# Editing a nanobody against a HEAT repeat protein

Target, a HEAT repeat domain-containing protein from unclassified Pseudanabaena: MNYSETLLKLCILGLKGDDPVVQQSAISNLGQLANTPYADSALEIILEVANSKKVTVRVQVASALRNFEDPRVESALVKLRNDSDYRVVAATLEWLT

Starting nanobody, numbered sequentially along the chain: QVQLQESGGGLVQAGGSLRLSCAASGGTFSTKVMAWFRQAPGKAREFAAGISSNGGSTDYEDSVKGRFTISRDNAKNTMYLQMNSLKPEDTAVYYCAANPYIPGSTLDEEELYLYWGKGTQVTVSS

Predicted starting complex, target first:
């Protein structure tokens, strides 16, 4: 099993937990896979947590999406730009400027 | 994010058949690996059957091979489990589960499944 496959599995396990620091780190690491053969799997996992009830997770999702070039990124950013929390909206606006 | 709803469970006599369905909504179904897990009374939940996103690969727990058939219809966002020649030991709550494909993973890795249905009871009487 190579490093990137192990990393994907660890990120899923971290996201299933309840520690916001671990969850943020998992999303950041997934974002770093954008220029690898694992980019599609990483993006799918990020998008599955884009609706998290945790603001910190949604902020990190908005940040990680910047690394990907995929039509699904635009759809996700539209939703995050309309987020009820200003920190999430701000994260999407930095990407647009 | 995908939401999963099982149906088709019930009471059946040994030797009978049931077909379970798992309907998906609220996300992309066609890119997800899908599986059925089951939990018998007093036992840990265990893998029963899995299917790749395009349906080209399937896997089965040894005790159900030849009796159970997993299938999917991506146009209807639904996965199925045809259960034939049912035995009392097949009695369990059956759960539908889903996850994005991860290269190098196998279909039976329960810990990797992010989405789970609430389960449907299957009871096989002697």
């Amino acid at each position: 099993m190579n490093y990137s496959e192990t990393l994907l599995k660890l990120c899923i396990l971290g996201l299933k937990g309840d520690d916001p620091v671990v969850q943020q780190s998992a999303i950041s690491n997934l974002g770093q896979l954008a220029n690898t053969p694992y980019a599609d799997s990483a993006l799918e996992i990020i998008l599955e947590v884009a609706n998290s009830k945790k603001v910190t997770v949604r902020v990190q999702v908005a940040s990680a999406l910047r690394n990907f070039e995929d039509p699904r990124v635009e759809s996700a950013l539209v939703k995050l730009r309309n987020d009820s929390d200003y920190r999430v909206v701000a994260a999407t606006l930095e990407w647009l400027t | 994010q995908v939401q999963l709803q099982e149906s088709g469970g019930g009471l059946v006599q040994a030797g009978g058949s049931l077909r379970l369905s798992c309907a998906a909504s609220g996300g992309t179904f066609s890119t997800k690996v899908m599986a059925w897990f089951r939990q018998a009374p007093g036992k840990a939940r265990e893998f029963a059957a899995g299917i790749s996103s395009n349906g080209g690969s399937t896997d089965y727990e040894d005790s159900v091979k030849g009796r159970f058939t997993i299938s999917r219809d991506n146009a209807k966002n639904t996965m199925y489990l045809q259960m034939n020649s049912l035995k009392p030991e097949d009695t369990a709550v059956y759960y539908c589960a889903a996850n994005p494909y991860i290269p190098g993973s196998t279909l039976d890795e329960e810990e990797l499944y992010l989405y789970w249905g609430k389960g449907t009871q299957v009871t096989v009487s002697s």

All structures and outcomes here are computed predictions, not laboratory measurements.

## N99P + E111Q

Problem: Would N99P + E111Q strengthen the binder's grip?

Solution: No, the predicted grip is far weaker, with no reliable pose. In the starting CDR3, N99 grazes target I12, while E111 rests on target L13 and hydrogen-bonds through its backbone to target K16. Proline may strain the loop, or the lost charge may matter.

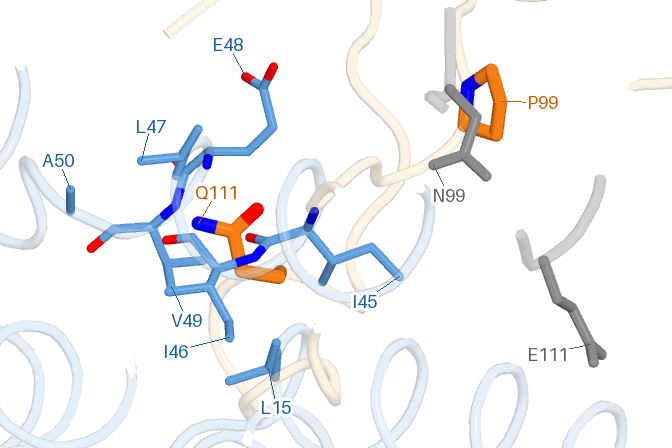
N99P + E111Q overlaid on the earlier pose near target L15 and I45–A50, with old side chains gray, new ones orange and target residues blue. Throughout, dashed lines are the polar contacts of just the one model drawn; the text goes by what most predictions agree on, which may be fewer bonds.

## Y113Q

Problem: Does Y113Q make the binder stickier?

Solution: No, it is predicted to be much less sticky, and its placement becomes uncertain. Y113 in CDR3 bonds to target K16 through its backbone, which glutamine could also do, so the ring may be supporting the loop's shape.

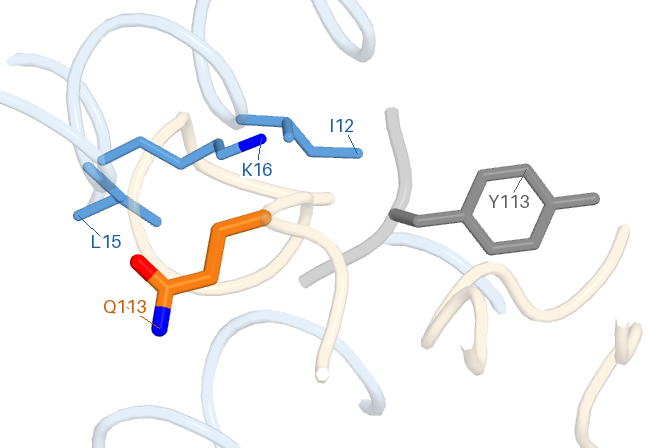
Y113Q overlaid on the earlier pose, with target I12, L15 and K16.

## T31V + L112F

Problem: Is T31V + L112F likely to hurt the interaction?

Solution: Yes, it likely does, and no dependable pose emerges. Valine lacks the hydroxyl that T31 in CDR1 can offer for its hydrogen bond to target E44. Phenylalanine may crowd target K9 and I12, where CDR3's L112 sits.

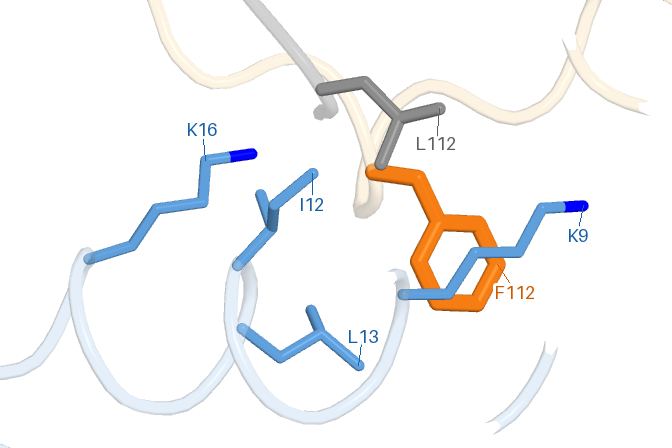
L112F with target K9, I12, L13 and K16.

## K32H + L114V

Problem: Does K32H + L114V do anything to binding?

Solution: Yes, it greatly weakens predicted binding and leaves the pose unresolved. Mostly neutral histidine is a poor substitute in the salt bridge from CDR1's K32 to target E48. Valine may fall short of target I12 and K16, which CDR3's L114 touches.

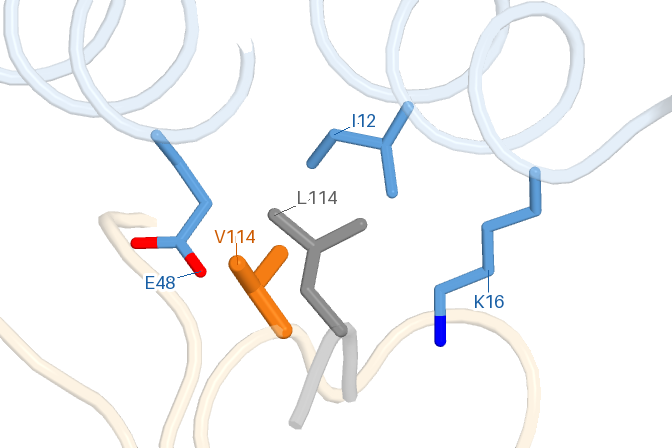
L114V with target I12, K16 and E48.

## P103W

Problem: Does the P103W mutant bind more tightly or more loosely than the current lead, still the starting design?

Solution: More loosely, the prediction says, with no trustworthy pose. P103 in CDR3 lies against Y38 in a target loop. Tryptophan may be too bulky here, or the turn may need proline's rigidity.

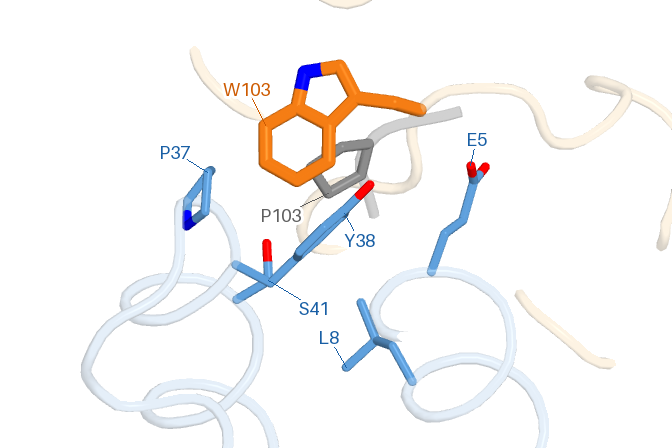
P103W with target E5, L8, P37, Y38 and S41.

## S105D + L114Y

Problem: Would S105D + L114Y strengthen the grip?

Solution: No, the modelled grip weakens and the pose is uncertain. S105 in CDR3 only brushes target K9, so the opposite charge of aspartate could suit it. Any benefit may be outweighed by a larger, more polar side chain replacing L114 against target I12 and K16.

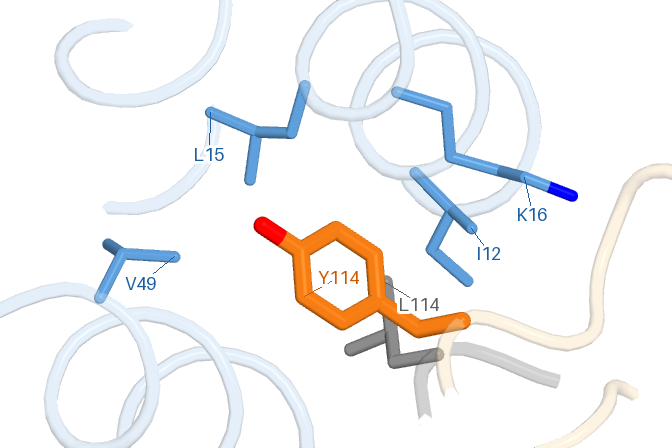
L114Y with target I12, L15, K16 and V49.

## K32N + L112S

Problem: Does K32N + L112S make the binder stickier?

Solution: No, it is expected to be less sticky, without a settled pose. Asparagine removes the charge facing target E48, and serine removes the nonpolar bulk against target K9 and I12. Either could be responsible.

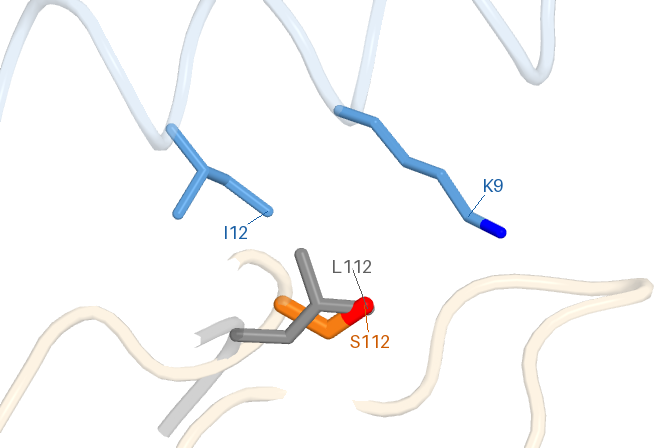
L112S with target K9 and I12.

## E111D + L112G

Problem: Is E111D + L112G likely to hurt the interaction?

Solution: Yes, probably, and the binder cannot be placed reliably. Aspartate keeps E111's charge but has less reach toward target L13. Glycine strips away the side chain covering target K9 and I12 and may loosen the loop.

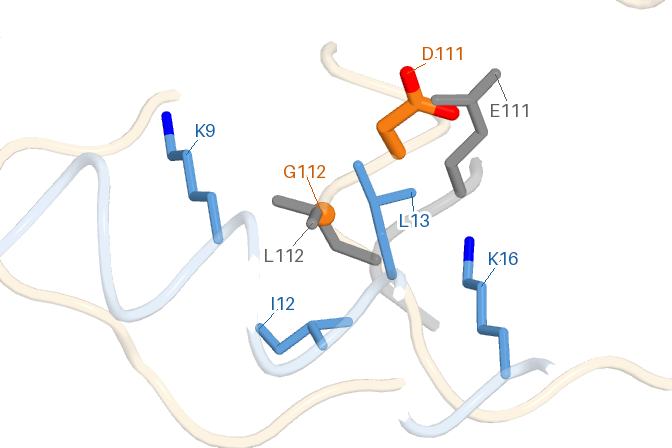
E111D + L112G with target K9, I12, L13 and K16.

## Y101T

Problem: Does Y101T do anything to binding?

Solution: Yes, it strengthens predicted binding and becomes the current lead. This CDR3 position keeps its backbone hydrogen bond to target S41, and neighbouring I102 gains contact with target Y38. The smaller, branched threonine may let the loop settle better.

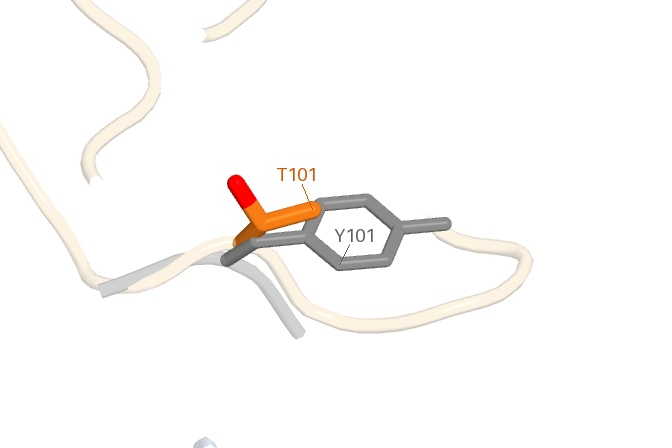
Y101T, with no target residue close enough to draw.

## I102L + L114F

Problem: Does adding I102L + L114F give tighter or looser binding than the current lead?

Solution: Neither; predicted binding is about the same, so the edits are dropped. Leucine loses I102's contacts with target L8 and Y38. Phenylalanine keeps L114's contact with target I12 and trades I45 for K16 and E48.

The pose shifts: binder T31, K32 and P100 let go of target E44, while P100 reaches target E48 and T101 rests on target S41 and I45. Gains and losses seem to cancel.

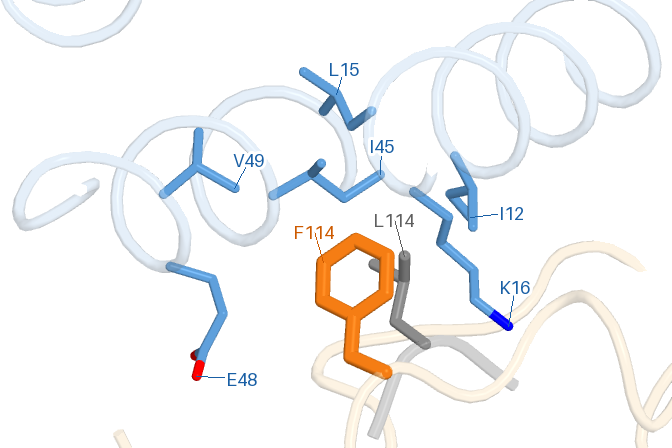
L114F with target I12, L15, K16, I45, E48 and V49.

## P100V + L107F

Problem: Would P100V + L107F strengthen the grip?

Solution: No, predicted binding stays roughly where it was, and the lead stands. In CDR3, valine retains P100's contacts with target E44 and I45 but loses S41. Position 107 has no lasting target contact with either side chain.

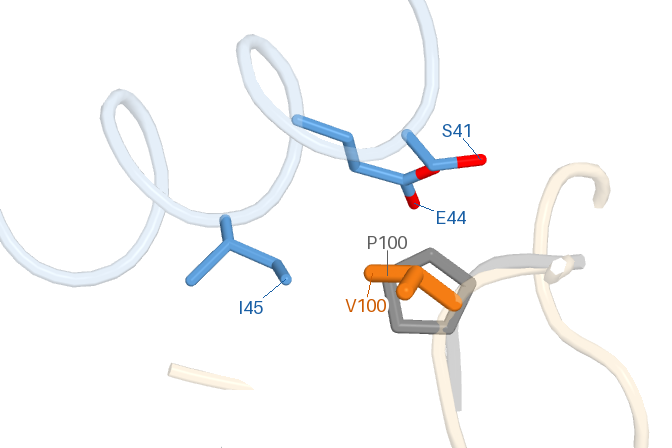
P100V with target S41, E44 and I45.

## G27E + K32R

Problem: Does G27E + K32R make the binder stickier?

Solution: No, it is predicted to be far less sticky. The lead's K32 bridges target E44 and E48, whereas arginine pairs only with E48. G27 in CDR1 skims target E48; glutamate makes no stable contact and may be repelled by this acidic patch. Binder I102 also leaves target Y38.

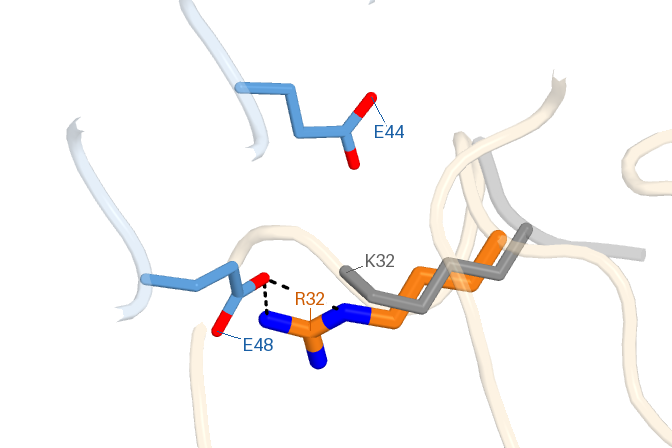
K32R with target E44 and E48.

## I102N + Y115M

Problem: Is I102N + Y115M likely to hurt the interaction?

Solution: Yes, it likely hurts badly, and no convincing pose remains. Polar asparagine seems ill suited to I102's place against target L8 and Y38. Methionine gives up the ring and hydroxyl of CDR3's Y115, which lies against target E48 and hydrogen-bonds to it.

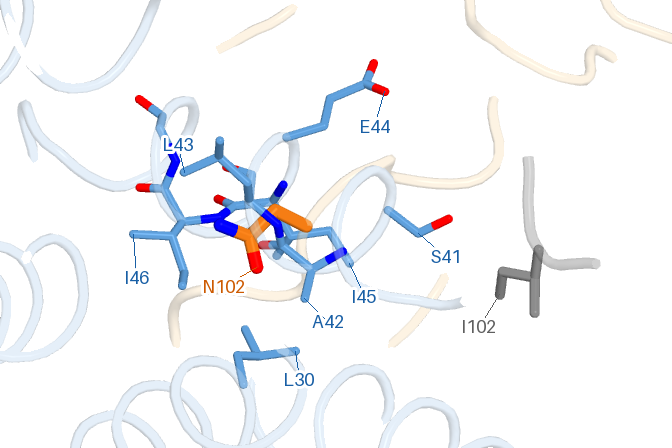
I102N overlaid on the earlier pose, with target L30 and S41–L47.

## N99R + P100V

Problem: Does N99R + P100V do anything to binding?

Solution: Yes, it strengthens modelled binding, and both edits join Y101T in the current lead. Valine covers target S41, E44 and I45 as proline does, while arginine loses N99's faint touch on target I12 and forms no lasting contact. The contacts do not explain the gain. P100V is neutral alongside L107F, so arginine may help indirectly, but neither edit is tested alone.

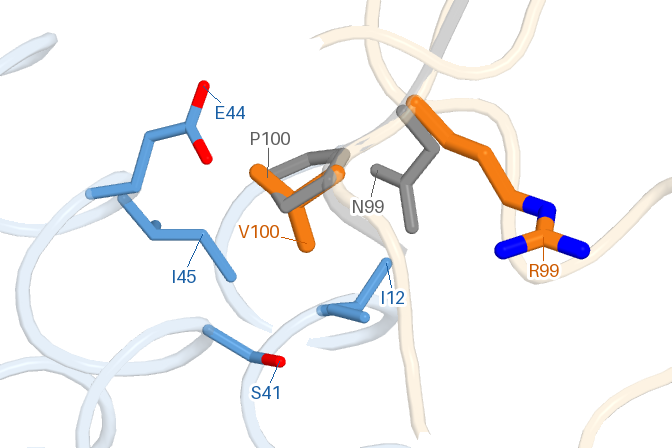
N99R + P100V with target I12, S41, E44 and I45.

## V100P + T101A

Problem: Does the V100P + T101A mutant bind more tightly or more loosely than the current lead?

Solution: More loosely, by prediction, so V100 and T101 stay. Proline touches target I45 but loses S41 and E44, while alanine preserves the backbone bond to target S41.

Binder V2, I102 and L114 lose target E48, Y38 and L15, respectively. New contacts from I102 and L114 to target I12, and from E111 to target L13, apparently do not compensate.

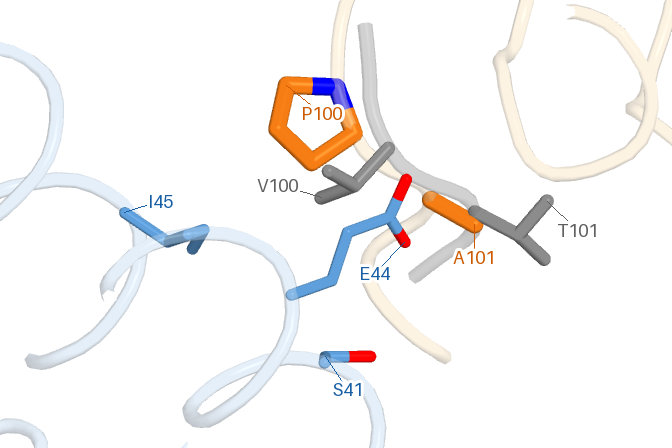
V100P + T101A with target S41, E44 and I45.

## G104R + Y115F

Problem: Would G104R + Y115F strengthen the grip?

Solution: Yes, predicted binding strengthens, and both edits are kept. G104 in CDR3 hardly reaches target E5, whereas arginine lies against it and forms a salt bridge, a plausible but unisolated source of the gain. Phenylalanine preserves Y115's packing against target E48.

Binder P103 gains target P37, and E111 gains target K9. In exchange, I102 leaves target L8, E111 loses its backbone bond to target K16, and E109 approaches the like-charged target E5.

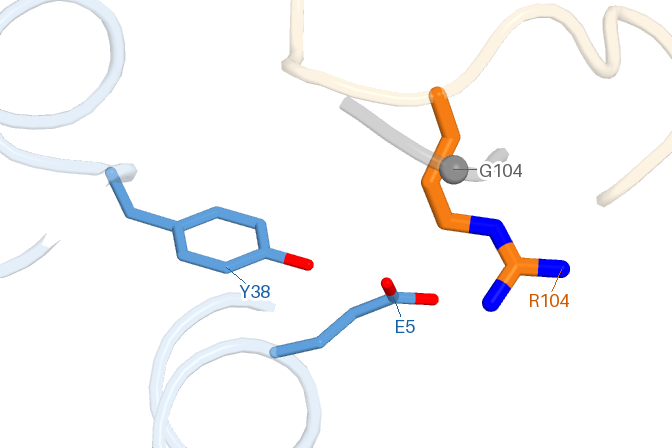
G104R with target E5 and Y38.

## The final design

The best design carries N99R + P100V + Y101T + G104R + Y115F. It has a confidently modelled interface and is predicted to bind far better than the start.

Final sequence: QVQLQESGGGLVQAGGSLRLSCAASGGTFSTKVMAWFRQAPGKAREFAAGISSNGGSTDYEDSVKGRFTISRDNAKNTMYLQMNSLKPEDTAVYYCAARVTIPRSTLDEEELYLFWGKGTQVTVSS

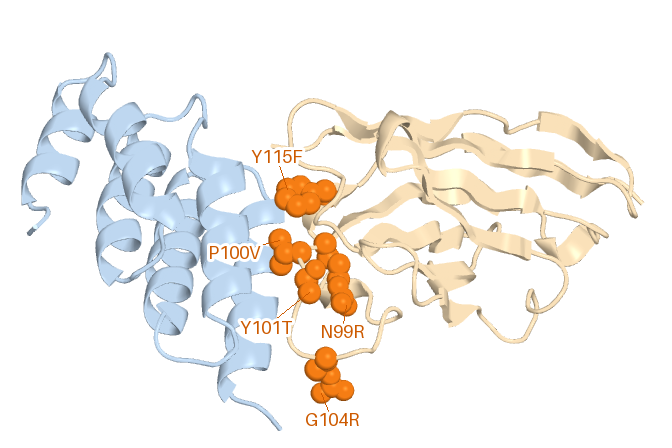
The final complex, with the target pale blue, the binder pale orange and the changed side chains as orange spheres.

## What this target wants

The predictions favor positive charges facing the target's helical glutamates: binder K32 at E44 and E48, and R104 at E5. Binder T31 adds a hydrogen bond to target E44, and E109 pairs with target K9. The framework's Q1 and V2 make backbone bonds to target E48.

They also favor moderately sized nonpolar side chains in CDR3: V100 on target S41, E44 and I45, P103 on target P37 and Y38, L112 on target K9, and L114 on target I12 and L15. A ring at binder position 115 suits target E48 even without a hydroxyl. Binder T101 and Y113 anchor to target S41 and K16 through their backbones, yet their side chains still matter.

The clearest edits to avoid are P103W and Y113Q, each predicted to be harmful alone. Every mutant replacing binder K32 or L112 also fares worse, as do those putting a polar residue at 102 or an acid at 27, though partner edits leave the blame uncertain.